Nanobody variants against an RNA-binding S4 domain-containing protein

The target is an RNA-binding S4 domain-containing protein from Actinomycetes.

Target sequence: MSADETLEVPIRDESIRLGQLLKLAGVVENGALAREVIEAGAVNVGGEVENRRGRQVAPGETVLFDGEEFGLPTVELTPVQE

Starting nanobody binder, numbered sequentially along the chain: DVQLVESGGGLVQAGGSLRLSCAASGFTSRDLWDYWGRQAPGKGREWVSFIFVASGSPAYASSVKGRFTISRDNAKNTLYLQMNNLKPEDTALYYCAKLYVLNGRLHTSWGQGTQVTVSS

The two are predicted to dock like this:
Amino acid sequence: MSADETLEVPIRDESIRLGQLLKLAGVVENGALAREVIEAGAVNVGGEVENRRGRQVAPGETVLFDGEEFGLPTVELTPVQE
Amino acid sequence: DVQLVESGGGLVQAGGSLRLSCAASGFTSRDLWDYWGRQAPGKGREWVSFIFVASGSPAYASSVKGRFTISRDNAKNTLYLQMNNLKPEDTALYYCAKLYVLNGRLHTSWGQGTQVTVSS
């Protein structure tokens, strides 16, 4: 499934924790909200639902905020090395 | 439960402008994003624009980019869509939606829509 929007997210390190990626991308305001969104099953990594906010994500991995179940757009988050 | 009511629709000539409003009422715990969609008669639903609440970053469908602007007024709990350089193909029922978290679960609330008709 192609995303309705793609956001490139600059990261300093070789990878970033999923919850921090959502915060850095501006999808959620804080870590508590990041955890709730991730545990609700709205986020996929590599084509599979990811339930752990501590999952390390590197450039080249596809992260998808999947709004389809809610009738909303889907958004791809693409970490990129600074 | 969050209730959404759209307003600002109407009849406008091609090239004209309209500003849609989407007023939210009721309890809203933790908003994630706000959304405008549209549906022409007999056609499928099409997303128009959405905005992440946390960052204020907007996104637009390619058909409206450069012509429409989404914004929020957090004090009034109101979402806006400024529509400029309107075209007949923009004719549709425009509705808003809100994605939010309540009790650890994602919820979506939808408005009933406001009609926009663009004459050539």

All structures and binding effects here are predicted by computer, not measured.

1. Is the binder with F to V at position 52, in CDR2, predicted to be stronger or weaker than the starting design? Result: Much weaker, so the starting design remains the current lead. The binder's F52 rests against target L7, V27 and V75, while the valine variant has no reliable binding pose. Valine is also hydrophobic, but is probably too short to fill this patch.

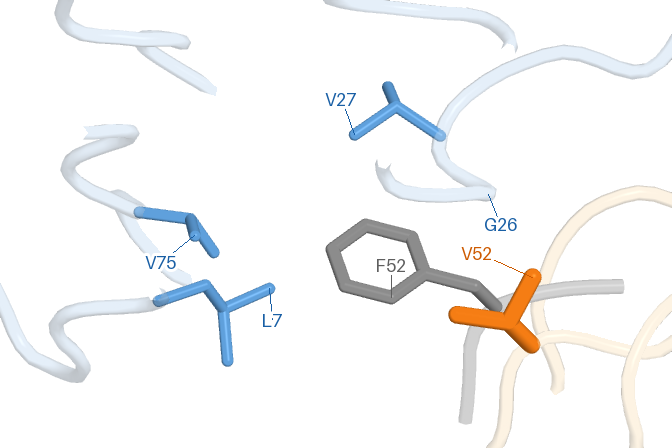
F to V at binder position 52 near target L7, G26, V27 and V75, with the old side chain gray, the new one orange and target residues blue. Here and below, any dashes link polar atoms that lie close in one sampled model; a bond that most other predictions lack is treated as absent in the text.

2. Indicate whether W to R at position 33, in CDR1, raises, lowers or preserves predicted binding. Result: Lowers it sharply, and the substitution is dropped. The binder's W33 lies against target F65, L72, P73 and V75. With arginine, the binder cannot be placed with confidence, plausibly because a charged group is costly to bury on such a nonpolar surface.

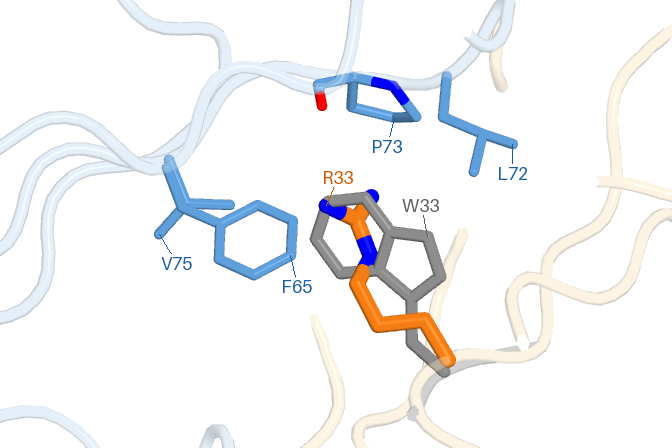
W to R at position 33, overlaid on the earlier pose, with target F65, L72, P73 and V75.

3. Is G to Y at position 104, in CDR3, worth making? Result: Probably, yes. A gain in binding is predicted, and this variant becomes the current lead. Glycine only grazes target E36, whereas tyrosine lies along R35, E36 and E39 of a target helix and hydrogen-bonds to E36 through its backbone. The broad ring likely supplies packing that glycine cannot. Nearby, binder L106 trades target A40 for A42.

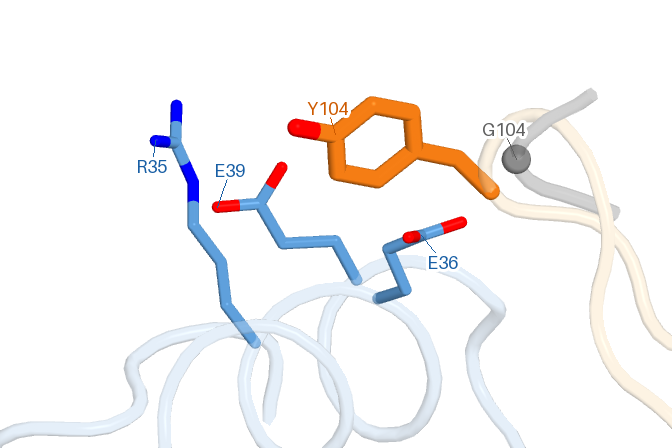
G to Y at position 104, with target R35, E36 and E39.

4. True or false: D to L at position 34, in CDR1, is predicted to cost the binder some binding. Result: False; predicted binding improves, and the substitution is carried forward. Neither residue keeps a steady contact with the target, so contacts do not explain the gain. Leucine may help the binder's own packing beside its interface residues 33 and 35.

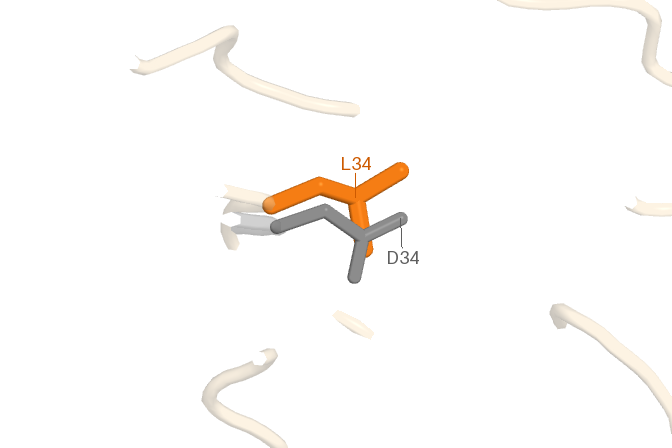
D to L at position 34, with no target residue close enough to draw.

5. Is the variant with F to E at position 52 predicted to bind more strongly or more weakly than the current lead? Result: Far more weakly, so the lead stands. Glutamate replaces the ring that meets target L7, V27 and V75, and no dependable pose emerges. These hydrocarbon side chains presumably offer a negative charge nothing in return for the water it would lose.

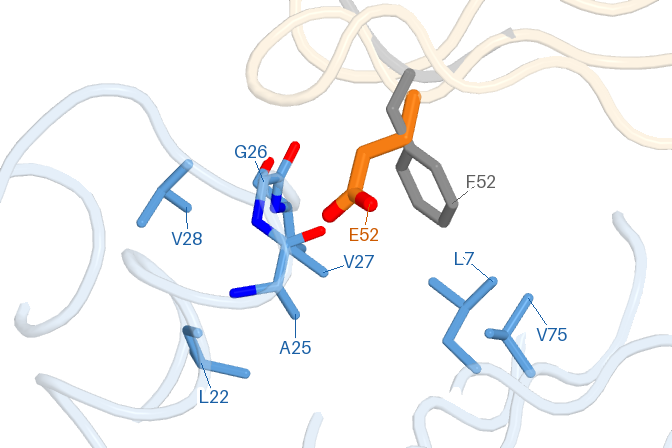
F to E at position 52, overlaid on the earlier pose, with target L7, L22, A25, G26, V27, V28 and V75.

6. Indicate whether Y to N at position 104 raises, lowers or preserves predicted binding. Result: Lowers it, and tyrosine stays. Asparagine merely brushes target E36, giving up the packing along R35, E36 and E39. The backbone hydrogen bonds from binder positions 103 and 104 to target E36 also disappear, and binder V101 moves from target V37 to L33. A small polar side chain seems unable to hold the loop against the helix.

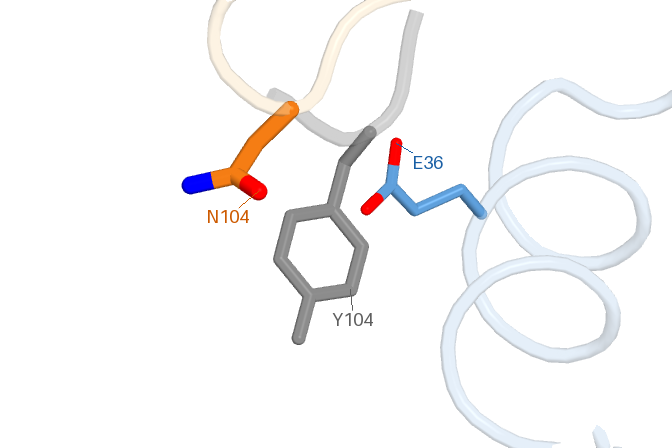
Y to N at position 104, with the earlier binder overlaid on the new pose beside target E36.

7. Would Y to R at position 104 be worthwhile? Result: Probably not; binding is predicted to fall, and the current lead is unchanged. Arginine keeps the packing and backbone hydrogen bond with target E36 and forms a salt bridge with E39. However, it loses contact with target R35, and binder N103 loses its backbone hydrogen bond to target E36. The charge pair apparently does not make up for the ring's fit.

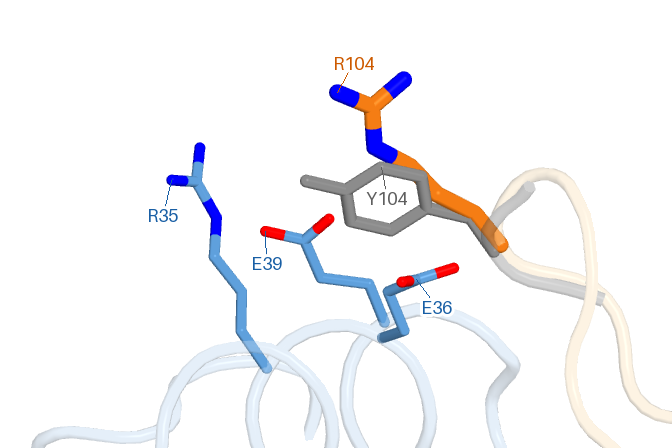
Y to R at position 104, with target R35, E36 and E39.

8. True or false: W to I at position 33, together with T to V at position 108 in CDR3, is expected to weaken binding. Result: False; the pair gains predicted binding, and both substitutions join the current lead. Binder I33 keeps tryptophan's contact with target F65 but not those with L72, P73 and V75. Binder V108 keeps threonine's contact with target F70 and adds L72. Exchanging a hydroxyl for a methyl may suit these nonpolar partners, but this step cannot assign the gain to either substitution.

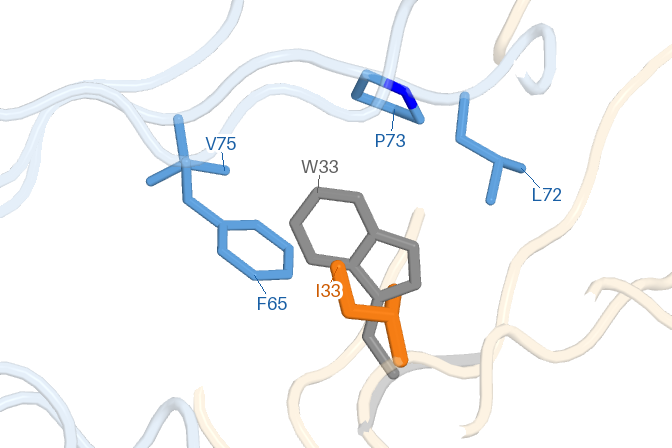
W to I at position 33, with target F65, L72, P73 and V75.

9. Does A to Y at position 54, in CDR2, make a stronger or weaker predicted binder than the current lead? Result: Neither; it is about on par, and alanine is retained. Both residues sit against G26, V28 and E29 in a target loop. The ring finds no new partner, which suggests that this site has room for bulk without rewarding it.

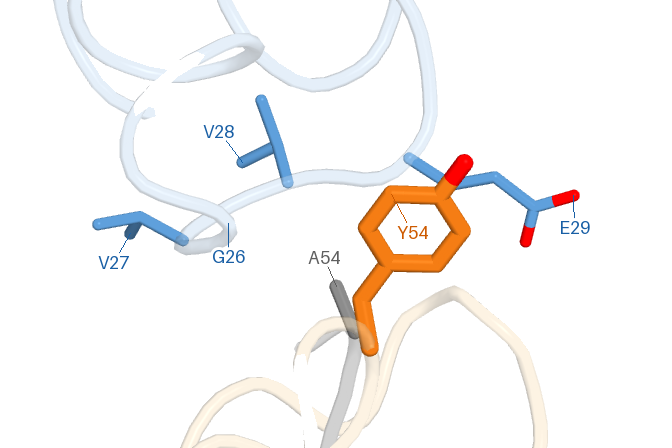
A to Y at position 54, with target G26, V27, V28 and E29.

10. Indicate whether F to I at position 52 plus A to Y at position 59, both in CDR2, raises, lowers or preserves predicted binding. Result: Lowers it, and neither is kept. Isoleucine only skims target L7, G26 and V27, where phenylalanine nestles against L7, V27 and V75. Binder Y59 keeps alanine's contact with target E5 and adds L7, while binder S55 gains a backbone-to-backbone hydrogen bond with target G26. Losing the ring at 52 is a plausible cause, though the two effects cannot be separated.

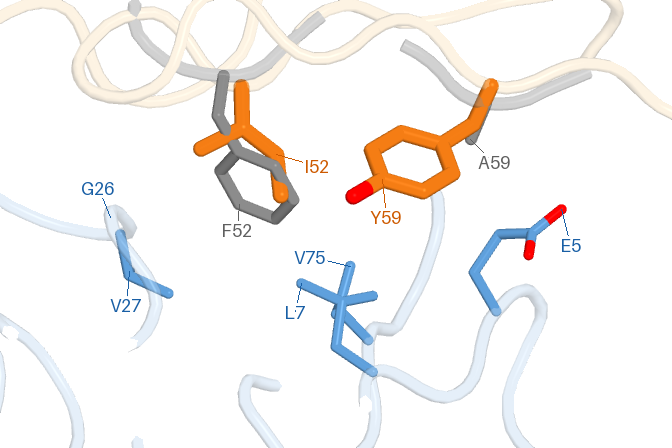
F to I at position 52 and A to Y at position 59, with target E5, L7, G26, V27 and V75.

11. Is F to H at position 50, in CDR2, worth making? Result: Probably not; binding is predicted to fall steeply, so phenylalanine stays. Binder F50 presses against target E5, P73 and V75, whereas histidine makes only glancing contact with P73. The pose shifts, and binder A59 parts from target E5. A smaller, more polar ring appears to be a poor match for this largely nonpolar spot.

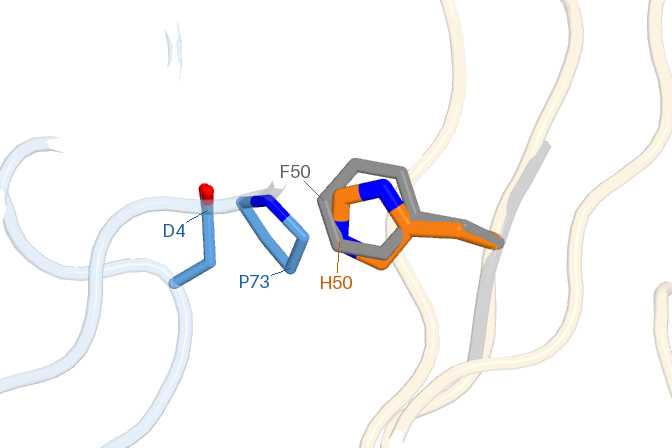
F to H at position 50, with the earlier binder overlaid on the new pose beside target D4 and P73.

12. True or false: L to G at position 32, in CDR1, is predicted to cost the binder some binding. Result: True; the predicted loss is large, and the substitution is set aside. In the current lead, L32 only lightly touches target V27, V28, V37 and F65, yet the glycine variant has no trustworthy pose. Such faint contacts hardly explain the loss. Glycine may leave a cavity or make the loop too flexible.

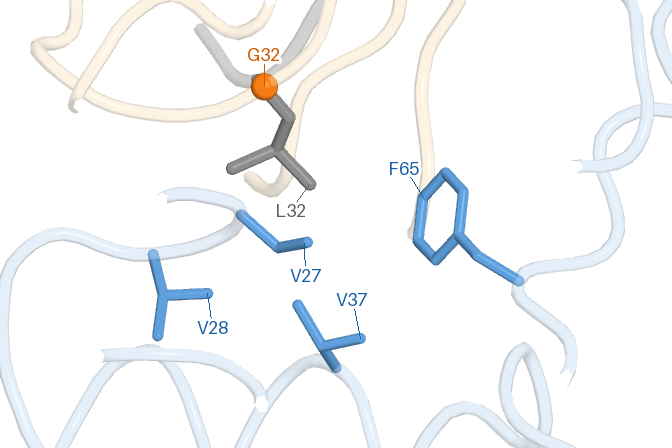
L to G at position 32, with target V27, V28, V37 and F65.

13. With F to D at position 50 and V to L at position 108, is the binder predicted to be stronger or weaker than the current lead? Result: Much weaker, and both are dropped. The lead's F50 meets target E5, P73 and V75, and its V108 meets target F70 and L72, but the variant cannot be placed reliably. Aspartate removes a ring and may repel target E5. That would fit step 11, although leucine could also contribute.

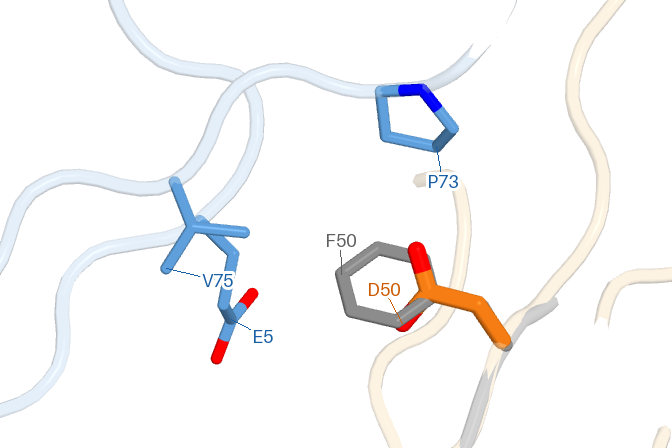
F to D at position 50, overlaid on the earlier pose, with target E5, P73 and V75.

14. Indicate whether F to V at position 52, now made in the current lead, raises, lowers or preserves predicted binding. Result: Lowers it greatly, so the lead keeps F52. Packing against target L7, V27 and V75 gives way to marginal contact with L7, G26 and V27, and binder A54 loses target V28. As in step 1, valine seems to lack the reach, even with the substitutions adopted since.

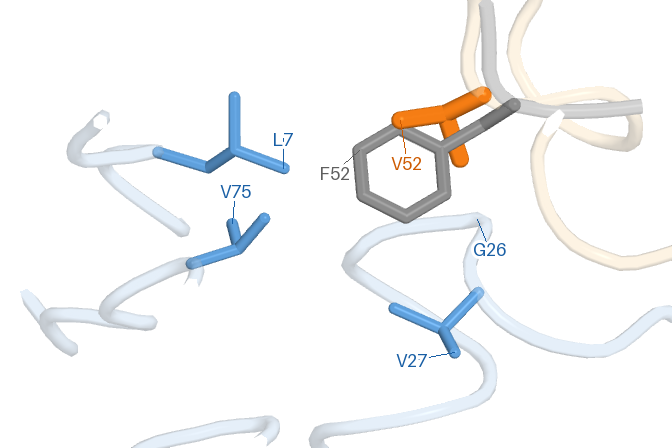
F to V at position 52, with target L7, G26, V27 and V75.

15. Would Y to F at position 35, in CDR1, be worthwhile? Result: Probably, yes. Binding is predicted to rise, and the variant becomes the current lead. Tyrosine contacts target L72 and P73, and phenylalanine only L72. Binder I33 and F50 now also reach target L72, while F50 loses target V75 and the binder's framework W47 stops packing against target D4. Removing the hydroxyl may let the nonpolar side chains close more snugly around target L72.

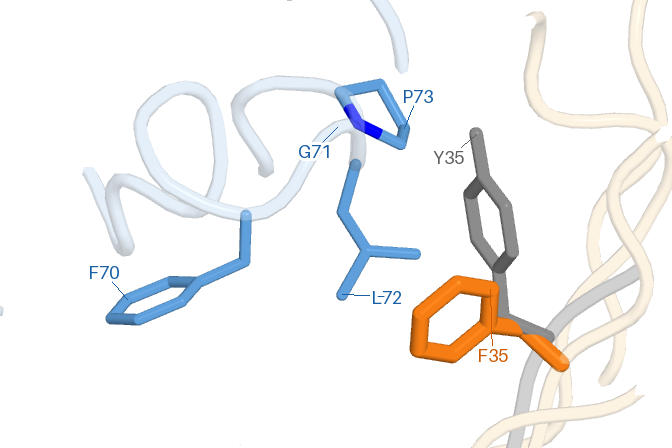
Y to F at position 35, with target F70, G71, L72 and P73.

16. True or false: L to I at position 106, in CDR3, is expected to give up some binding. Result: True; predicted binding falls, and leucine stays. Isoleucine retains leucine's contacts with target A42 and F70 and adds A40, and binder W47 regains target D4. However, binder I33 and F50 lose target L72, and binder L99 loses target F70. Branching closer to the backbone may disturb the packing around this target loop.

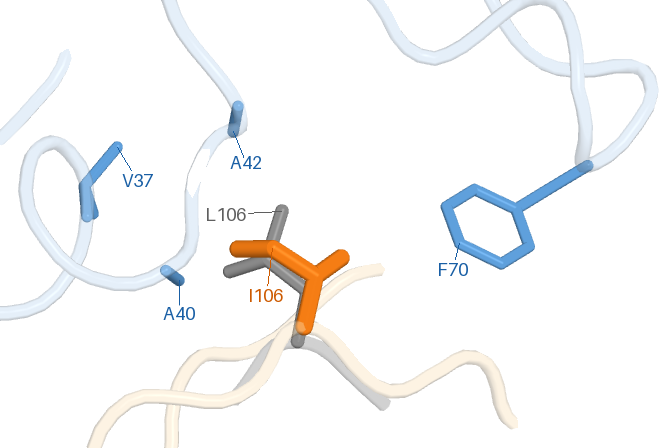
L to I at position 106, with target V37, A40, A42 and F70.

The best design in the series is the lead from step 15, predicted to bind far better than the start. It carries W to I at position 33, D to L at position 34, Y to F at position 35, G to Y at position 104 and T to V at position 108.

Final sequence: DVQLVESGGGLVQAGGSLRLSCAASGFTSRDLILFWGRQAPGKGREWVSFIFVASGSPAYASSVKGRFTISRDNAKNTLYLQMNNLKPEDTALYYCAKLYVLNYRLHVSWGQGTQVTVSS

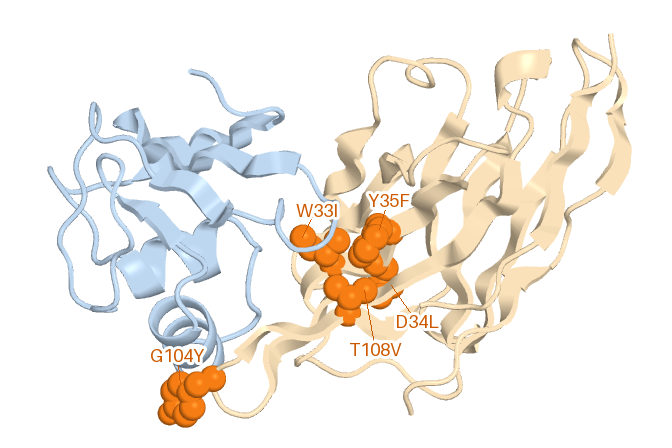
The whole final complex, with the target pale blue, the binder pale orange and the side chains that differ from the start as orange spheres.

Against this target, the predictions favor a mostly hydrophobic binding face. Binder I33, F35, F50 and L99 gather around target L72, while binder L99, L106 and V108 cover target F70. Among the residues compared, phenylalanine is preferred at binder positions 35 and 50, and at 52, where it spans target L7, V27 and V75. Leucine is preferred at 106, and also at 32 and 34 despite little or no direct contact. Binder I33 and V108 are supported only as a pair.

Along the target helix bearing R35, E36 and E39, the predictions favor tyrosine at binder position 104. There, target E36 takes backbone hydrogen bonds from binder N103 and Y104 and forms a salt bridge with binder R30. Binder position 54 accepts either alanine or tyrosine. The changes the predictions discourage in the binder are arginine at 33, polar or acidic residues at 50, smaller aliphatic or acidic residues at 52, glycine at 32, isoleucine at 106, and giving up the ring at 104, even for a salt bridge.